# Side-chain changes in a minibinder for a Phlebotominae roadblock-type dynein light chain

The site on dynein light chain roadblock-type 2-like, from Phlebotominae, posed a mixed chemical problem. A binder had to satisfy the backbone groups along an exposed strand edge, cover a nonpolar helical surface beside it, and accommodate the charged residues bordering both. All structures and outcomes reported here were computed by prediction, and none was measured.

Target sequence: MGEVDQKELLLYIDECFTKILEKNDVLQVIAMDENYDPVRSTMHDRQINLDYTGLFGSLLMKARRAVRLMDANDTLLEIRVRTNKHETFITPDHHVTFITIQNPIDRI

Starting binder, 72 residues: DEEEAFERWARRYAPRGIVIRIELPSGDPDAPPRPLAVALPTERPIDDGELRRRIVADLLEALLALLEFLAR

A model of the two together, with the target as the first chain:
């Protein structure tokens, strides 16, 4: 990856972060590259960022493979993971993937 | 309750794709189970039950690790 390509990617990530963080209930956002390494995060603890990208990157890789094996013409759009504490979105976007952590939205 | 909330969440995101739900007992017998629900929306519906079970099995280890991490 050249310096120009990396600079353009980081500018795109910053623009996306601004849009994501404007939404209600968003707590944290992590961007990871094609190697599942964190390249930008609202969290400052490096180990927490690596834990998120490692676990969610592994899930994304396995889920994409599973969808492709099921139907080569199908595409995984995103992954939504809900616990009683948080809702986490994994959204691939070309050369970067966003992991967004937010409060659960009341749907009752 | 949380079971009903997860069921509603799963139905909302199940029109296409896979919804997986895992619940583990907590270490504290007075605490509720630690649920995790995953939605994998796709462009096409998944209606092969054996394939769906295979996908869930392939993802299970990763989902259990996620549940332990997210419950902390």
């Amino acid at each position: 990856m050249g310096e120009v390509d990396q600079k353009e990617l980081l500018l795109y990530i910053d623009e996306c972060f601004t849009k994501i963080l404007e939404k209600n209930d968003v707590l944290q956002v992590i961007a990871m590259d094609e190697n599942y390494d964190p390249v930008r995060s609202t969290m400052h603890d490096r180990q927490i960022n690596l834990d998120y990208t490692g676990l969610f990157g592994s899930l994304l890789m396995k889920a994409r493979r599973a969808v492709r094996l099921m139907d080569a013409n199908d595409t995984l759009l995103e992954i939504r993971v809900r616990t009683n504490k948080h809702e986490t979105f994994i959204t691939p976007d070309h050369h970067v993937t966003f992991i967004t952590i937010q409060n659960p939205i009341d749907r009752i | 309750d949380e079971e009903e909330a997860f069921e509603r969440w799963a139905r909302r995101y199940a029109p296409r794709g896979i919804v997986i739900r895992i619940e583990l007992p907590s270490g504290d017998p007075d605490a509720p189970p630690r649920p995790l629900a995953v939605a994998l929306p796709t462009e096409r519906p998944i209606d092969d039950g054996e394939l769906r079970r295979r996908i869930v099995a392939d993802l299970l280890e990763a989902l259990l690790a996620l549940l332990e991490f997210l419950a902390r």

In the starting model, the binder's second strand paired with the target strand running from Leu77 to Arg82. Its first helix lay over the target's Arg80 and Arg82, while its second followed the target helix from Asp51 to Met70. Each round changed the baseline, the best binder up to that point, and was compared with it.

## Round 1: E43Q + L59D

The binder's loop residue Glu43 touched the target's Thr75 and Leu77 and made a backbone hydrogen bond to Asp74, close to that residue's like charge. Binder Leu59, in the second helix, rested against target Lys62 and Ala63. The pair gave a predicted loss, with no reliable binding arrangement. Burying aspartate may have cost more than any relief of repulsion returned, but the effects were not separated.

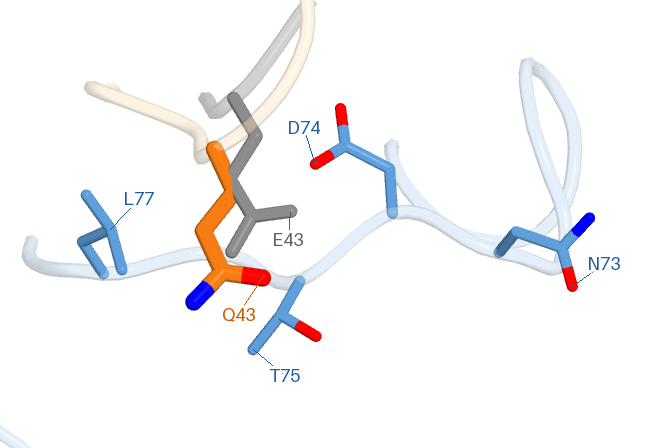
E43Q near target Asn73, Asp74, Thr75 and Leu77, with the old side chain gray, the new one orange and target residues blue. Throughout, dashed lines are the polar contacts of just the one model drawn; the text counts only contacts that most of the models share.

## Round 2: F6D + L40Y

Phe6, in the binder's first helix, lay against target Arg82 and Thr83, and Leu40, in its pairing strand, met target Leu76 and Ile79. A predicted loss followed, and the complex could not be modelled with confidence. Aspartate removed a broad contact surface and tyrosine brought bulk and a hydroxyl into a nonpolar patch, so either could have been responsible.

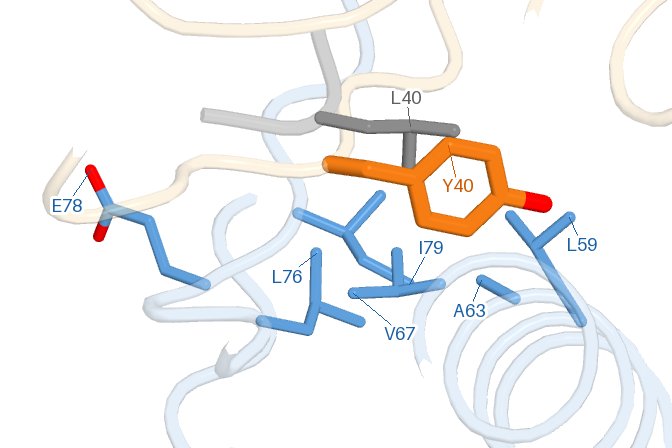
L40Y, laid onto the earlier design's pose, among target Leu59, Ala63, Val67, Leu76 and Ile79.

## Round 3: F6L + L66I

The removal of Phe6 from target Arg82 and Thr83 was combined with a change at binder Leu66, which sat against Leu55, Phe56 and Leu59 of the target helix. Although both replacements were hydrophobic, the result was a predicted loss with uncertain placement of the binder. Isoleucine branches nearer the backbone than leucine and may have fitted poorly, though it was not tested alone.

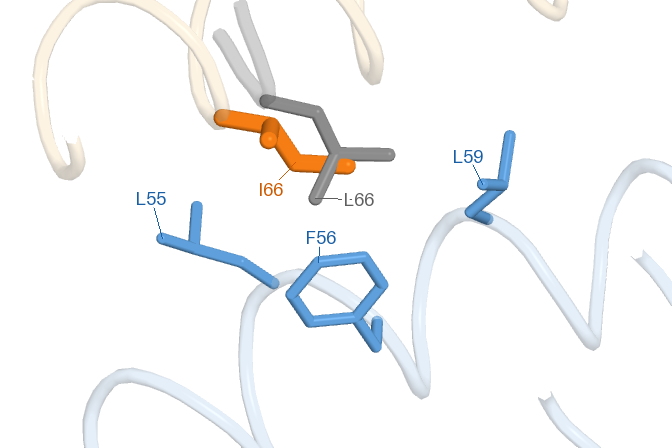
L66I beside target Leu55, Phe56 and Leu59.

## Round 4: L66H

Histidine alone replaced binder Leu66 in the cluster formed by target Leu55, Phe56 and Leu59. This produced a predicted loss and no dependable model of the complex. A polar ring probably suited these nonpolar neighbours badly, as they offered its nitrogens no side-chain hydrogen-bond partners.

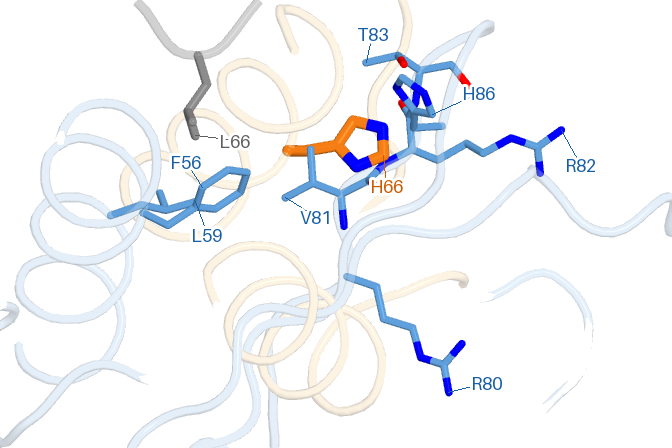
L66H, laid onto the earlier design's pose, near target Phe56, Leu59, Val81 and Thr83.

## Round 5: Y13F + V38L

Tyr13, in the binder's first helix, lay along target Arg80 and hydrogen-bonded to it, while Val38, in the pairing strand, contacted target Val81. The combination registered as a predicted loss, leaving the binder's position unresolved. Phenylalanine lacks the hydroxyl, and leucine is larger and less strand-favoring than valine, but neither explanation was isolated.

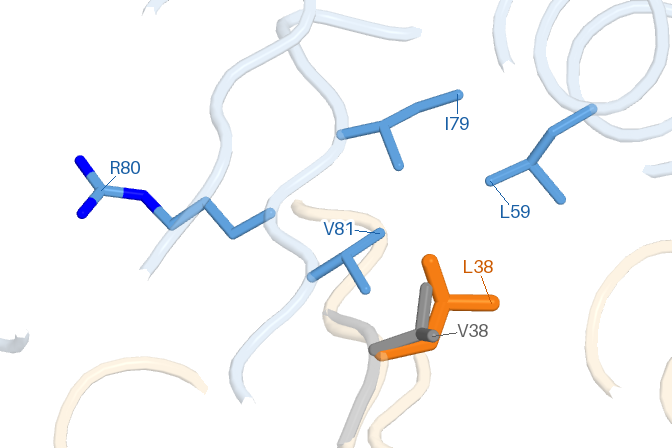
V38L near target Leu59, Ile79, Arg80 and Val81.

## Round 6: F6H

Histidine took the place of binder Phe6 against target Arg82 and Thr83. The prediction was essentially unchanged, and the starting design remained the baseline. His6 kept both contacts and added a hydrogen bond to target Asn84, while binder Pro41 lost its backbone bond to target Leu77. A polar ring thus appeared acceptable here.

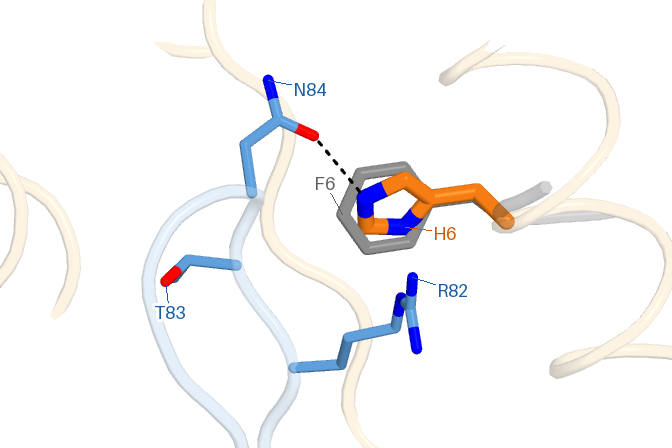
F6H beside target Arg82, Thr83 and Asn84.

## Round 7: A62D

Ala62, in the binder's second helix, touched target Leu59 and Lys62. Aspartate brought a predicted gain and was carried forward. Asp62 formed a salt bridge with target Lys62 and hydrogen bonds to Ser58 and the backbone of Leu59. The likely reason was that a short acidic side chain reached polar partners that a methyl group could not engage.

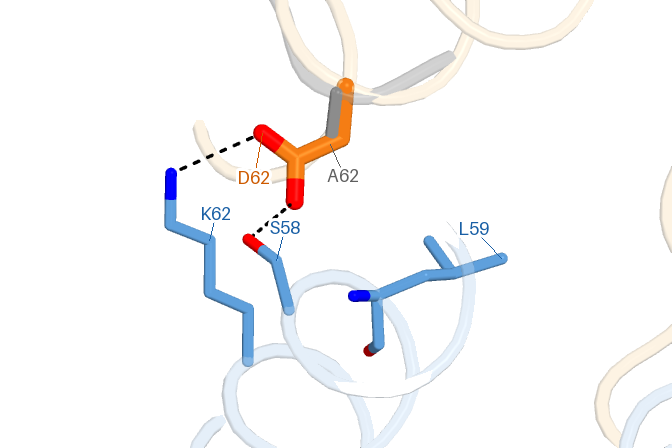
A62D with target Ser58, Leu59 and Lys62.

## Round 8: A37I + L40F

In the binder's pairing strand, Ala37 shared a backbone hydrogen bond with target Arg82, and Leu40 contacted target Leu76 and Ile79. Enlarging both led to a predicted loss. Ile37 kept its bond and Phe40 additionally reached target Ala63, but backbone bonds from binder Pro41 to target Leu77 and from binder Glu43 to target Thr75 disappeared. The combined bulk may have pried the strands apart at that end.

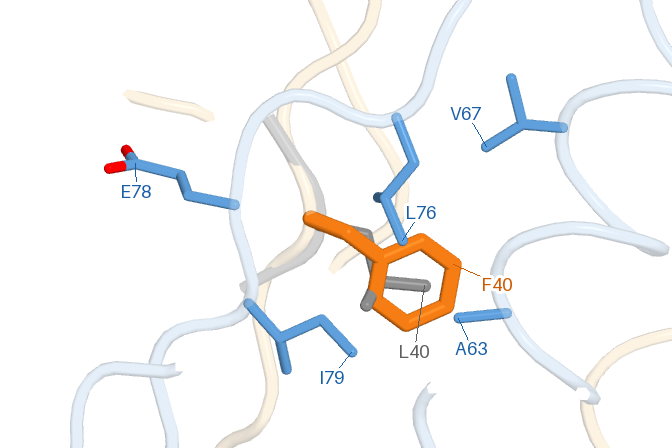
L40F among target Ala63, Val67, Leu76, Glu78 and Ile79.

## Round 9: F6L

In the baseline carrying Asp62, binder Phe6 spanned target Arg82, Thr83 and Asn84. Leucine gave a probable predicted loss and was not kept. Leu6 retained only the Arg82 contact, although the uncertain outcome made it hard to say whether the reduced coverage mattered.

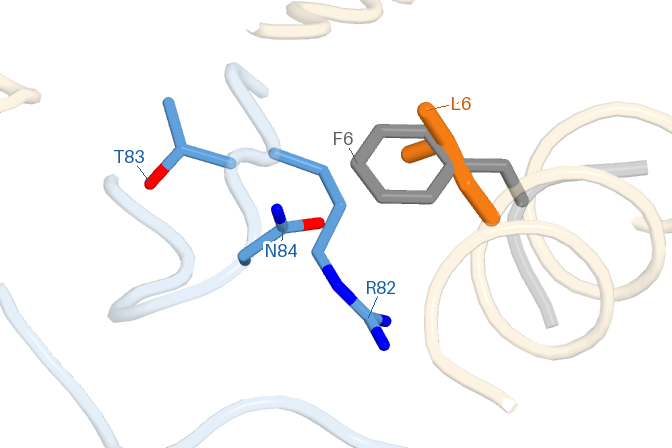
F6L beside target Arg82, Thr83 and Asn84.

## Round 10: F6A

Binder Phe6, over the same target stretch from Arg82 to Asn84, was cut back to alanine. The outcome was a predicted loss, with no trustworthy docking of the binder. A methyl group was presumably too small to cover this surface or to support the first helix against it.

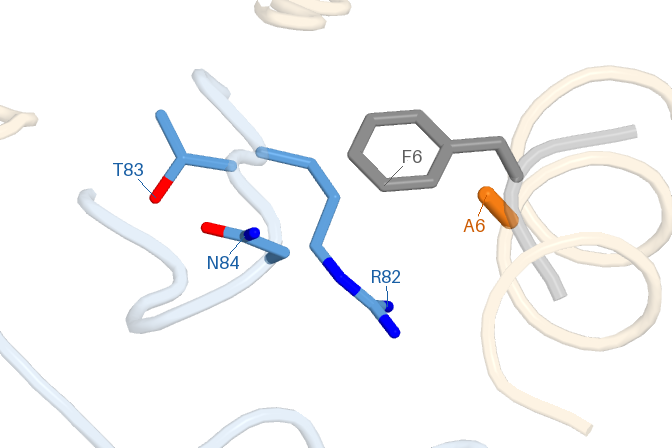
F6A near target Arg82, Thr83 and Asn84.

## Round 11: P41I

Pro41, in the binder's pairing strand, touched target Glu78 and accepted a backbone hydrogen bond from target Leu77. Isoleucine delivered a large predicted gain and entered the baseline. Ile41 preserved those interactions and added a backbone bond with Glu78, while binder Leu40 reached target Ala63. Proline has no amide hydrogen to donate, so supplying one, on a residue that favors strands, probably completed the pairing.

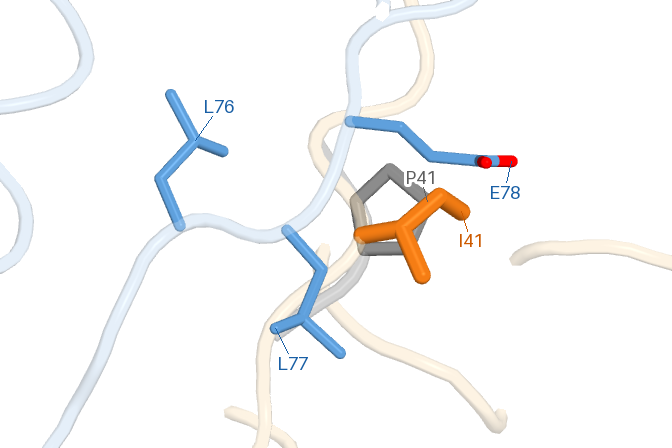
P41I alongside target Leu76, Leu77 and Glu78.

## Round 12: A5R

Ala5, in the binder's first helix, only grazed target Arg82. Arginine made no appreciable predicted difference and was not adopted. It approached target Asp106 without forming a salt bridge, and binder Glu2 lost its hydrogen bond to target Asn84. The position seemed too peripheral to contribute much.

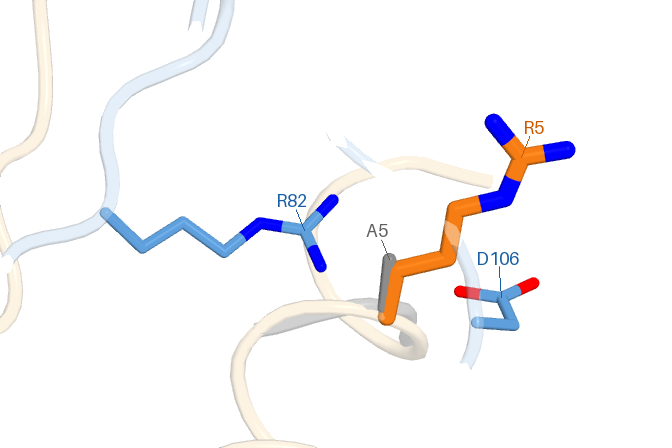
A5R near target Arg82 and Asp106.

## Round 13: A39S

Binder Ala39 paired through its backbone with target Arg80 in the middle of the strand. Adding a hydroxyl resulted in a predicted loss. Ser39 kept the backbone bond and binder Ile41 gained a contact with Arg80, so the contacts did not explain the result. One possibility was the cost of shielding an unpaired hydroxyl from water.

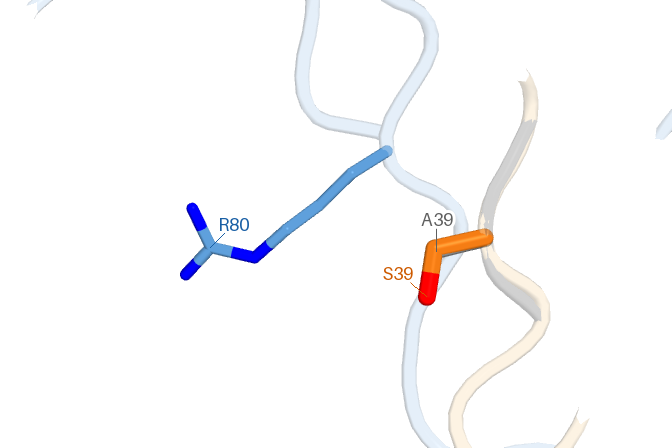
A39S opposite target Arg80.

## Round 14: F6Q

Binder Phe6, now resting on target Arg82 and Thr83, became glutamine. Neither a gain nor a loss was predicted, and phenylalanine stayed. Gln6 made only glancing contact with the target, but binder Glu2 exchanged its hydrogen bond to target Asn84 for a salt bridge with Arg82, and binder Arg8 bonded to the backbone of target Asp106. These adjustments may have compensated for the missing ring.

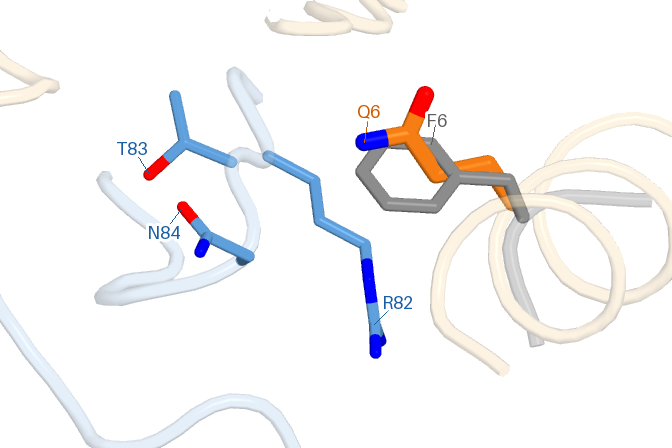
F6Q beside target Arg82, Thr83 and Asn84.

## Round 15: P35R + L36M

At the start of the binder's pairing strand, Pro35 touched target Asn84, and Leu36 lay against target Val81 and Thr83. Together the changes yielded a predicted gain, and both joined the baseline. Met36 kept the leucine's partners, whereas Arg35 merely brushed target Arg82, Thr83 and Asn84. The contacts offered no clear explanation. Greater backbone freedom or a more adaptable side chain may have helped, but neither change could be credited alone.

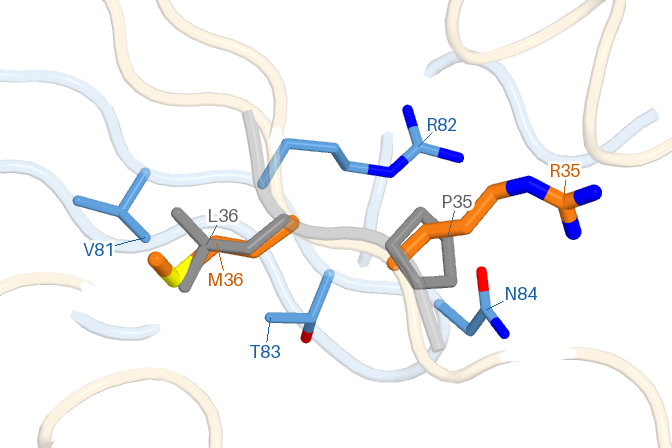
P35R + L36M near target Val81, Arg82, Thr83 and Asn84.

## Round 16: W9K + E43L

Trp9, in the binder's first helix, covered target Arg80, Arg82 and Glu87 and hydrogen-bonded to Glu87. Binder Glu43 was hydrogen-bonded to target Asp74 and Thr75 and touched Leu77. Replacing both caused a predicted loss. Lys9 gave up the tryptophan's contacts and only skimmed target Ile105, while Leu43 retained the backbone bonds but lost the additional bond to Thr75. Exchanging an indole for a positive charge near arginines was a plausible cause, though not an isolated one.

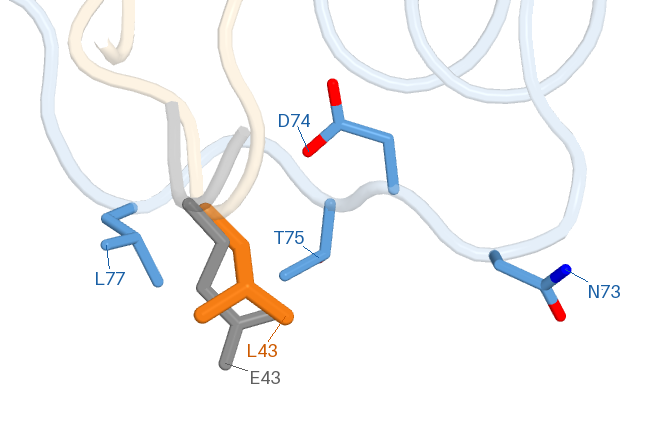
E43L near target Asn73, Asp74, Thr75 and Leu77.

## Round 17: A5R

Arginine was tried again at binder Ala5, which in this baseline lay at the fringe of target Arg82, Asp106 and Ile108. The predicted outcome was level, so alanine remained. Arg5 made only marginal contact, and binder Arg8 lost its salt bridge to target Asp106, again suggesting little benefit from extra charge here.

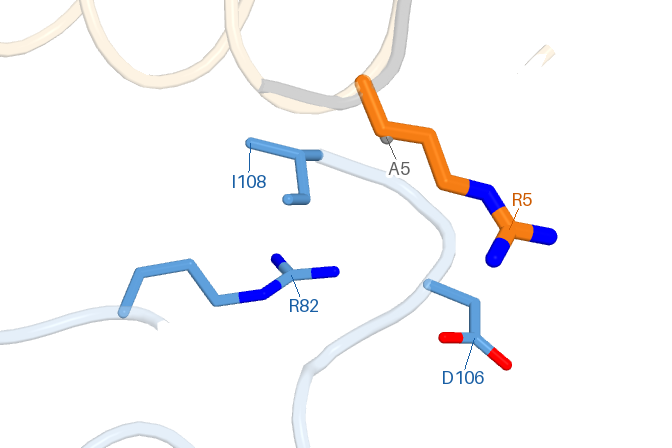
A5R near target Arg82, Asp106 and Ile108.

## Round 18: F6L

Leucine was revisited at binder Phe6, which contacted target Arg82, Thr83 and Asn84. This time the prediction held about steady, and the baseline was retained. As in round 9, Leu6 touched only Arg82. The improved strand pairing may have made the design less dependent on this position.

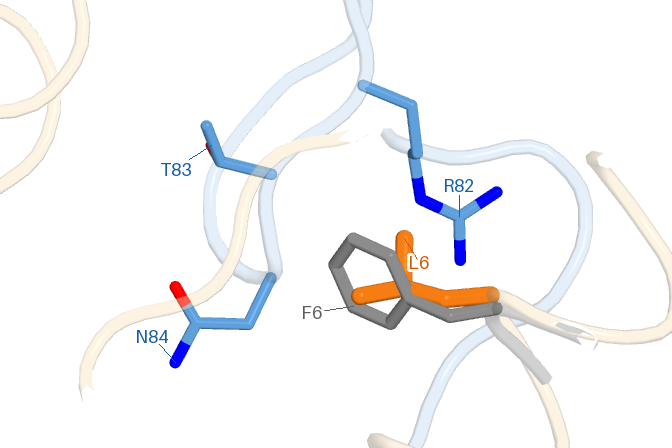
F6L against target Arg82, Thr83 and Asn84.

## The resulting design

The best design was the round 15 baseline, carrying P35R + L36M + P41I + A62D. It showed a large predicted gain over the start and a confidently modelled interface.

Final binder: DEEEAFERWARRYAPRGIVIRIELPSGDPDAPPRRMAVALITERPIDDGELRRRIVADLLEDLLALLEFLAR

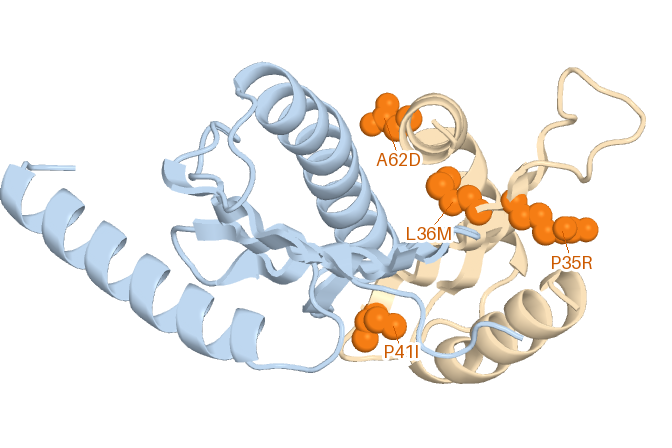
The whole final complex, with the target pale blue, the binder pale orange and side chains that differ from the start shown as orange spheres.

## What the predictions favored at this site

Above all, the predictions favored continuous backbone pairing of binder positions 37, 39 and 41 with the target strand from Leu77 to Arg82, with isoleucine in place of proline at 41. Alanine was preferred to serine at 39. Moderately sized nonpolar side chains at 36, 38 and 40 covered target Val81, Ile79 and Ala63, and Arg35 with Met36 was favored as a pair. Aromatics at 40 and leucine at 38 appeared only in paired changes with predicted losses, which argued for caution.

Along the target helix, the models favored nonpolar coverage by binder Ile55, Leu59, Leu63, Leu66 and Phe69, with aspartate at 62 to engage target Ser58 and Lys62. Histidine at 66 was disfavored, and isoleucine at 66 and aspartate at 59 were suspect.

In the binder's first helix, Trp9 and Tyr13 supplied aromatic surface and hydrogen bonds around target Arg80 and Glu87, and no variant that replaced either improved the prediction. Position 6 appeared to need more than alanine but tolerated histidine, glutamine and, in the last baseline, leucine. Arginine at position 5 offered no predicted benefit.